Designing a minibinder against a Haliea lysozyme

The target is a lysozyme from Haliea, possibly a single domain of it: MIRRRALALATTASLIAGFEGLHTVAYKDPVGIPTACFGMTEGVELGQEYTEAECEEHLFEKVIGYQRAVRERVEVPLTTNQLAAFTSFTYNVGTGALETSTLLRKLNQGDYEGACNELPRWKYGTVLGVKVVLPGLVKRREVERELCLEGVG

The starting design is a helical minibinder of 68 residues: DDDDDDDDDDDRRKRRIYRFFLPAIRAAGSSEDLDEVLSNLATVFKNHNLDSDSLTERAFAEFVRRIQ

Folding the sequences together gives this model.
């Protein structure tokens, strides 16, 4: 069990690092929040610098937290790859979105394939009050779905 | 999409992913455990269009050194 969690953490963190990109110098996001690393905002001051190692440590801390959040809400067994896929997803959309999702409902009913196939629906962002498809989210969801389905059966 | 920039970024991403997997590689207690770890490593590399041959060799070499 602990080995599967560790492998799922490595897999999840690796996917997220590839999706998010690395910013070792803190900048202001569009809402004005100082942001660094792979999306870190806690304790970040504009212009502050971080080493890549510090960013990676922060990423792992956040992924551990999101993996726990997934495990606490999922009522059925998960493979390593399913845990990684759902953790990567929850990192991106947030625990609140997971809690109310059709994905989680299907998953807790034992419909693994149906839950995996819910992932592509999460491809939208809001730009100036308008809901639009974000190509980056489409690609993330495909990677996550493929990983999720590799665990089915 | 400059070829030179892509190559440097690929190498940086490969090394980062390998570092993320080191704890799982080090925790492998058998060749079967290592096969599972290497399968996931390869899947991540494939999904990001990265060549995994050299890092797979490194992971295997570290495993062999550890069990000797």
């Amino acid at each position: 069990m602990i080995r599967r969690r560790a492998l799922a953490l490595a897999t999840t963190a690796s996917l997220i690092a590839g999706f998010e990109g690395l910013h070792t110098v803190a900048y202001k996001d569009p809402v004005g929040i100082p942001t660094a690393c792979f999306g870190m905002t806690e304790g970040v001051e504009l212009g502050q610098e971080y080493t890549e190692a510090e960013c990676e440590e922060h990423l792992f801390e956040k992924v551990i937290g999101y993996q726990r959040a997934v495990r606490e809400r999922v009522e059925v067994p998960l493979t390593t790859n399913q845990l990684a896929a759902f953790t990567s997803f929850t990192y991106n959309v947030g625990t609140g979105a997971l809690e109310t999702s059709t994905l989680l409902r299907k998953l807790n009913q034992g419909d693994y394939e149906g839950a995996c196939n819910e992932l592509p629906r999460w491809k939208y962002g809001t730009v100036l009050g308008v809901k639009v498809v974000l190509p980056g989210l489409v690609k993330r969801r495909e990677v996550e779905r493929e990983l999720c389905l590799e665990g089915v059966g | 999409d400059d070829d030179d920039d892509d190559d440097d970024d690929d190498d940086r991403r490969k090394r980062r992913i390998y570092r993320f997997f080191l704890p799982a590689i080090r925790a492998a207690g058998s060749s079967e455990d290592l096969d599972e770890v290497l399968s996931n490593l390869a899947t991540v590399f494939k999904n990001h269009n990265l060549d995994s041959d050299s890092l797979t060799e490194r992971a295997f070499a570290e495993f062999v050194r550890r069990i000797q």

All structures and binding outcomes here come from computer prediction, and none has been measured.

The binder sits on the target through its first two helices. From helix 1, F20 and F21 pack against the target's N-terminal helix, while R16 and R19 form salt bridges with target E52 and E56. Helix 2 follows the same target helix, from D33 beside target R3 to H48 beside target L15 and G18. Each trial alters the best design so far, which we call the template.

Trial 1. The first change is V37Y, in helix 2, where valine packs against target L7. Should the binder carry V37Y, its predicted affinity falls sharply. No reliable bound arrangement emerges, probably because tyrosine is too bulky for a spot that binder F21, A24 and E36 already crowd. We keep V37.

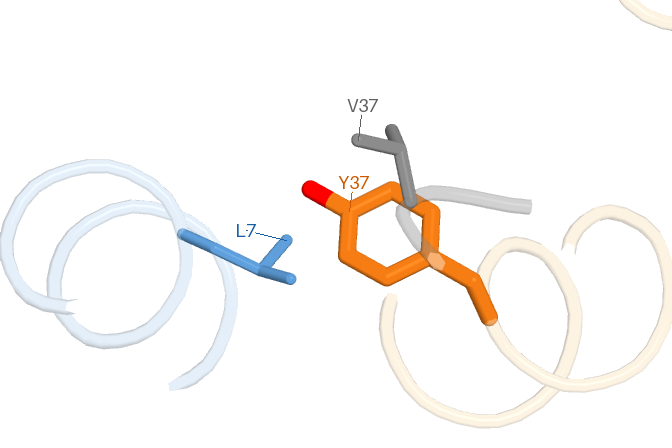
V37Y laid onto the template's pose beside target L7, with the old side chain gray, the new one orange and target residues blue. Dashes in these pictures mark polar contacts in a single prediction; only those that persist from model to model count as bonds in the text.

Trial 2. Consider T43R, in helix 2, where threonine only grazes target L147 and E150. It greatly helps predicted binding. Arginine packs on L147 and forms a salt bridge with E150, so the likely advantage is reach: a long stalk covers the leucine and delivers a positive charge to the glutamate. This variant becomes the template.

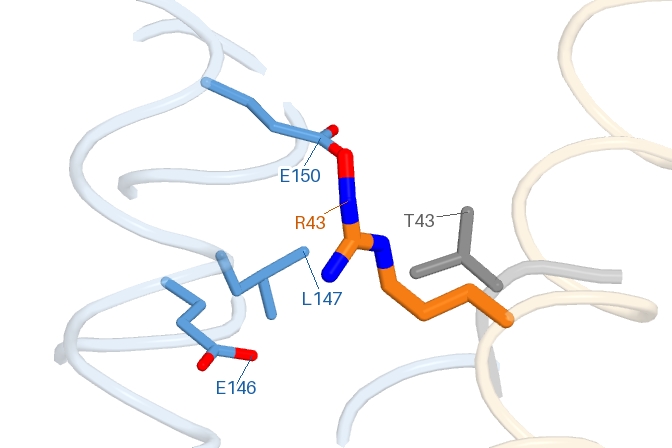
T43R with target E146, L147 and E150.

Trial 3. D33L replaces the helix 2 aspartate that forms a salt bridge with target R3. The variant's computed affinity decreases steeply. The model cannot place the binder with confidence, perhaps because leucine offers the arginine neither a charge nor a hydrogen bond. D33 stays.

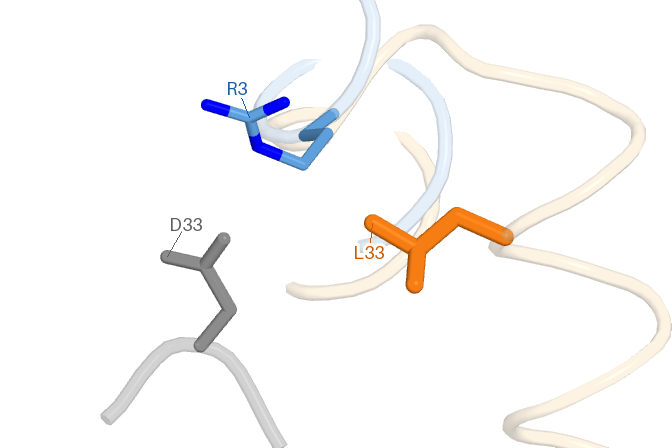
D33L laid onto the template's pose, with target R3.

Trial 4. F21T alters a helix 1 phenylalanine that lies against target L7, A10 and T11. In this variant, predicted recognition of the target is much poorer than in the template. There is no trustworthy pose, and a small polar side chain presumably cannot cover the patch that the ring does. F21 remains.

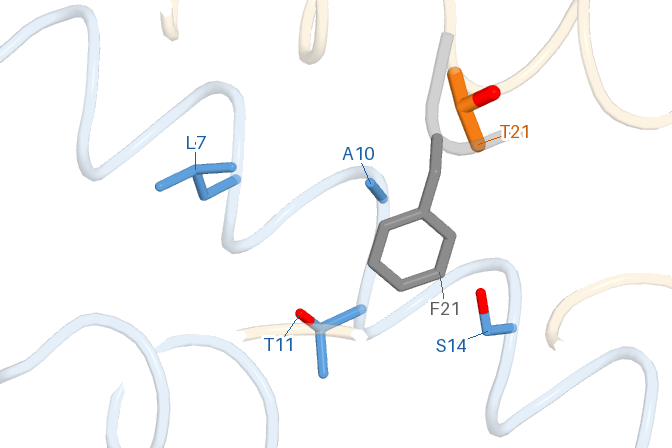
F21T with target L7, A10, T11 and S14.

Trial 5. D53S falls in helix 3, at an aspartate with no lasting target contact. Should the binder carry it, its expected affinity holds about steady. Serine also stays clear of the target, which plausibly explains the indifference. The template is unchanged.

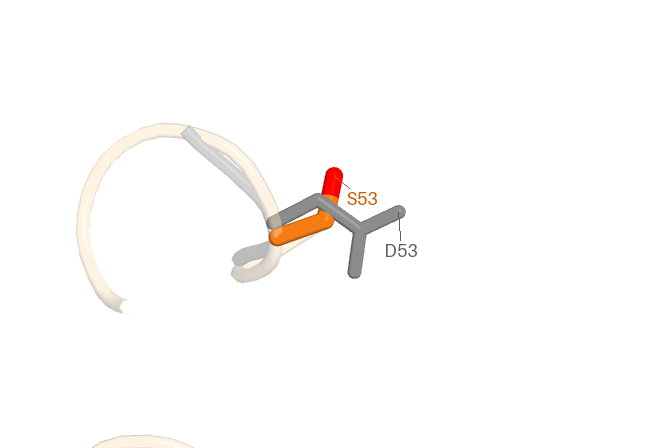
D53S, with no target residue close enough to draw.

Trial 6. Take N47M, in helix 2, where asparagine rests on target V143. It makes little difference to modelled binding. Methionine touches both V143 and L147, but binder R43 loses its packing on L147 and binder V44 slips off target L15. Gains and losses may simply cancel, and we keep N47.

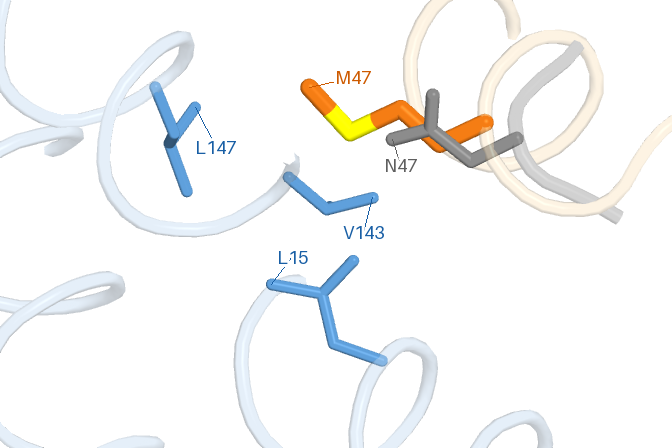
N47M with target L15, V143 and L147.

Trial 7. F20Y, A28R and V37T come together. In helix 1, F20 packs on target A13, S14, E56, L59 and F60. The loop residue A28 skims target R3, and V37 meets target L7. The variant's predicted affinity drops heavily, and no convincing complex forms. Hydroxyl groups at 20 and 37 could disturb nonpolar packing, and arginine at 28 could repel R3, but we cannot separate these effects. None is kept.

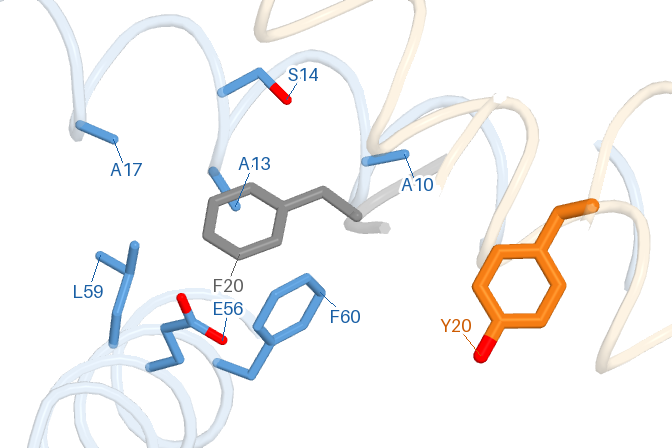
F20Y laid onto the template's pose, with target A13, S14, E56, L59 and F60 among the residues drawn.

Trial 8. F21V returns to the ring covering target L7, A10 and T11. Computed recognition is far weaker than in the template. The binder finds no dependable pose. Valine is nonpolar but about as small as threonine, which suggests that hydrophobicity without size is insufficient here. We retain F21.

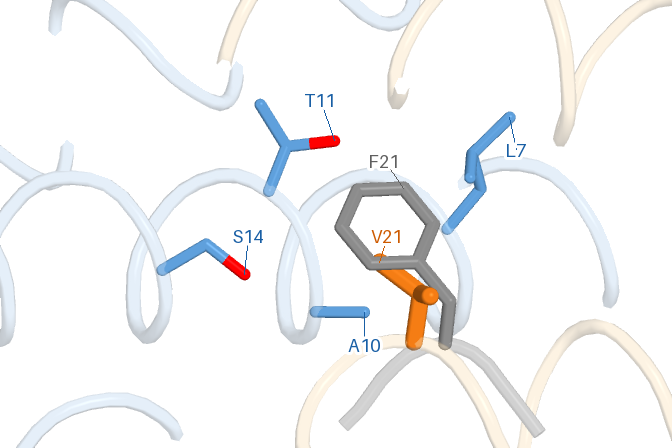
F21V with target L7, A10, T11 and S14.

Trial 9. This trial combines R19E, F21L and R43E. R19 pairs with target E52 and E56, F21 covers target L7, A10 and T11, and R43 engages target L147 and E150. Should the binder carry all three, its predicted affinity plunges. Its placement becomes uncertain. Both charge reversals would set glutamate against glutamate, and leucine removes the ring, so any of the changes could contribute. All are discarded.

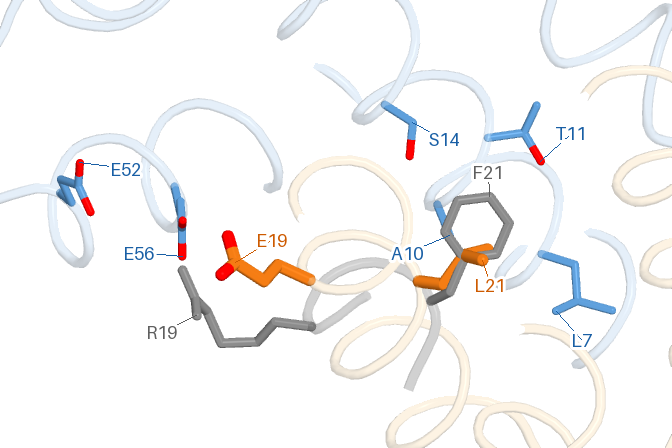
F21L and R19E with target L7, A10, T11, S14, E52 and E56.

Trial 10. Let's talk about H48F, in helix 2. Histidine packs on target L15 and G18 and hydrogen bonds to the backbone of target S14. The change helps predicted binding. Phenylalanine keeps L15 and G18 and reaches target F19 as well, so broader nonpolar packing apparently outweighs the lost hydrogen bond. F48 joins R43 in the template.

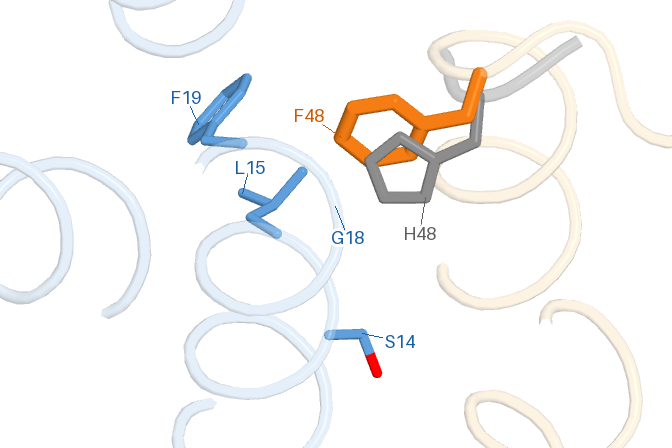
H48F with target S14, L15, G18 and F19.

Trial 11. F21T is now tried with F48 present, and the original ring still packs on target L7, A10 and T11. The variant's modelled affinity decreases greatly. This time there is a pose to inspect, and threonine merely brushes target A10 and S14. Binder F20 picks up target A17, but binder N40 loses its hydrogen bond to target N81 and binder V44 leaves target L15. The ring therefore seems to help seat both helices, and F21 stays.

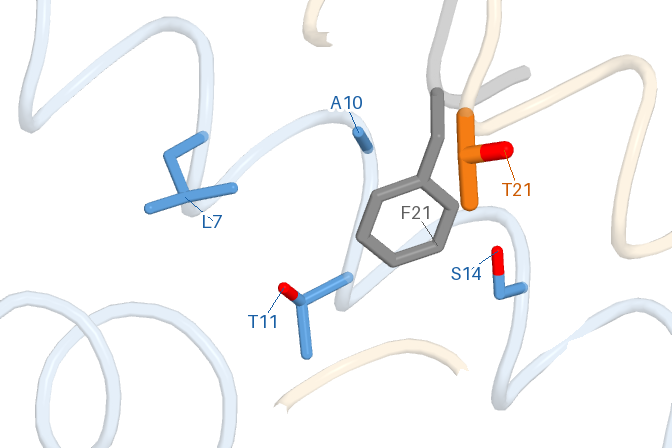
F21T in the F48 template, with target L7, A10, T11 and S14.

Trial 12. The changes are D10Q, R13F and D33Q. In helix 1, neither D10 nor R13 touches the target consistently, while D33 pairs with target R3. In this variant, predicted recognition is improved over the template. F13 packs on target A17 and G18, whereas Q10 makes no regular contact. Q33 lies against R3, and binder E36 takes over the salt bridge. Binder R19 lets go of target E52. The new ring is a plausible source of the gain, though no variant isolates it. Position 33 evidently can do without its charge in this setting. All three changes enter the template.

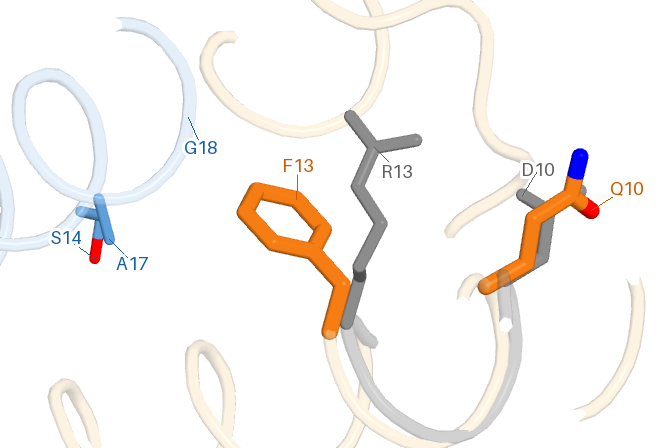
R13F and D10Q with target S14, A17 and G18.

Trial 13. I17N, R19F and R43G are made together. I17 packs on target S14, R19 pairs with target E56, and R43 holds target L147 and E150. Should the binder carry this set, its expected affinity falls a long way. No binding mode is predicted with confidence. Losing salt bridges on both helices along with the isoleucine's packing is a likely cause, though the shares are unknown. The template stands.

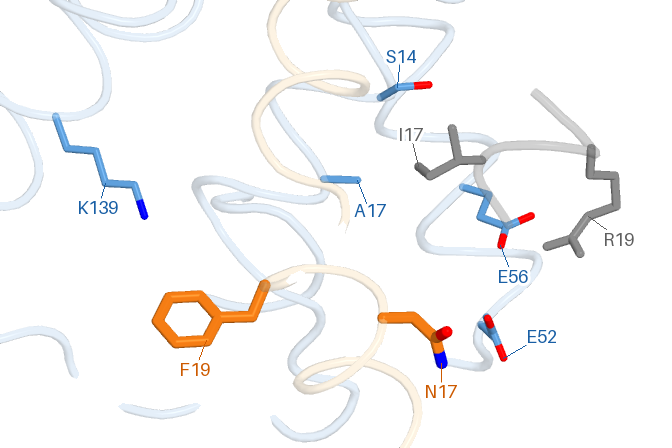
I17N and R19F laid onto the template's pose, with target S14, A17, E52, E56 and K139.

Trial 14. Consider N40Q, in helix 2, where asparagine hydrogen bonds to target T11 and N81. It hurts predicted binding. Glutamine preserves both bonds and adds packing on target L7 and T11, yet binder A24 loses L7 and binder V44 loses target L15. The extra methylene may nudge the neighbouring surfaces apart. We keep N40.

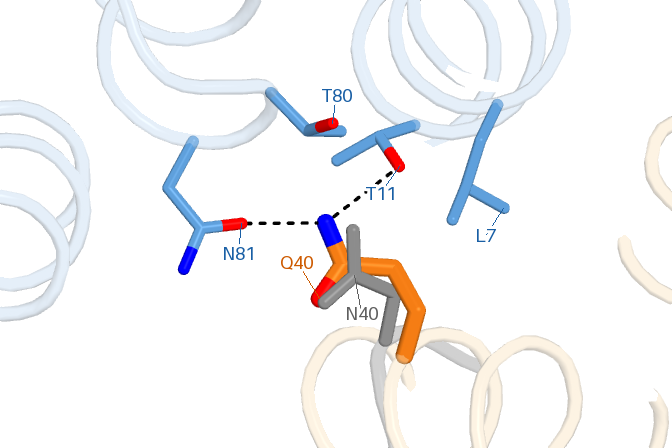
N40Q with target L7, T11, T80 and N81.

Trial 15. This trial joins F13V, Q33V and F48M. F13 covers target A17 and G18, Q33 rests on target R3, and F48 meets target L15, G18 and F19. The variant's computed affinity decreases sharply, and the model settles on no reliable pose. Both rings around G18 are gone, and a nonpolar residue again faces R3, but either loss or both could be responsible. None of the changes is carried forward.

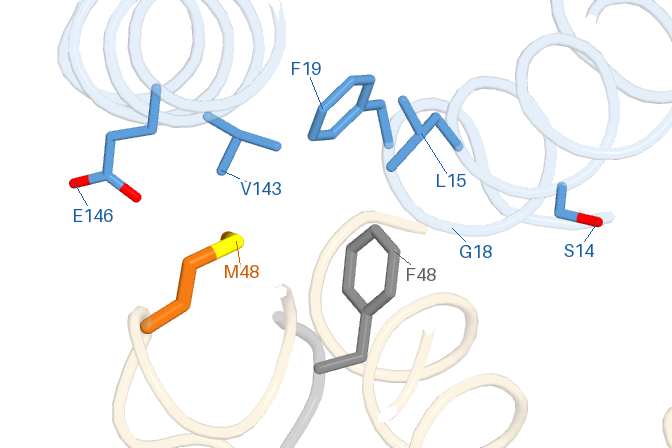
F48M laid onto the template's pose, with target S14, L15, G18, F19, V143 and E146.

Trial 16. I67T lies in helix 3, where isoleucine has no persistent contact with the target. Predicted recognition is about equal to that of the template. Threonine makes no such contact either, so the position probably matters little to the interface. I67 is retained.

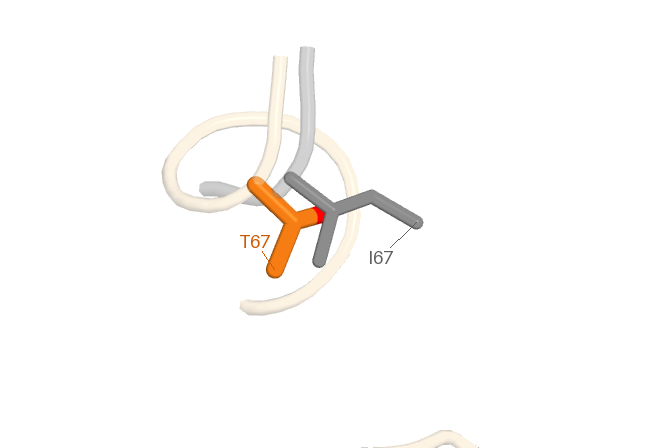
I67T, with no target residue near enough to draw.

The best design is the template from trial 12, carrying D10Q, R13F, D33Q, T43R and H48F. Its interface is modelled with confidence, and it is predicted to bind far better than the start.

Its sequence is: DDDDDDDDDQDRFKRRIYRFFLPAIRAAGSSEQLDEVLSNLARVFKNFNLDSDSLTERAFAEFVRRIQ

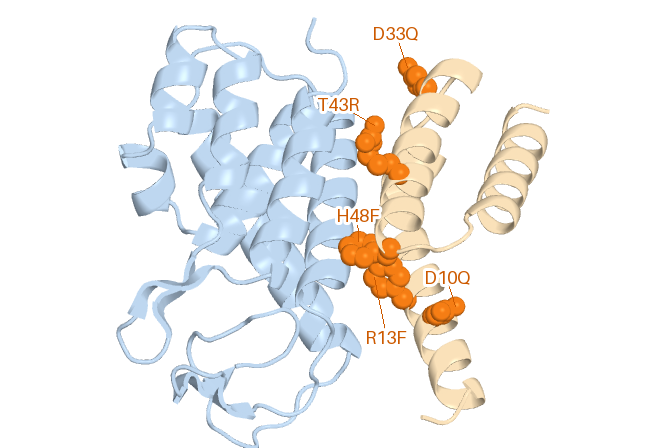
The final complex, with the target pale blue, the binder pale orange and the side chains that differ from the start as orange spheres.

What does this target want from a binder? The predictions favor aromatic rings along its N-terminal helix: binder F21 over target L7, A10 and T11, and binder F48 over target L15, G18 and F19. Binder F20 and F13 extend this cover, although neither is tested alone. Around the rings, they favor a long positive side chain at binder 43 for target L147 and E150. The best design also keeps R16 and R19 facing the target's acidic patch at E52 and E56, and Q33 and E36 facing target R3.

Compact residues appear to suit the middle of helix 2, with V37 against target L7 and N40 bonding to target T11 and N81. The predictions argue against enlarging these two, shrinking F21 or putting leucine at 33, and less directly against stripping or reversing the charges at 19 and 43. The changes tried at binder 47, 53 and 67 bring no clear predicted benefit.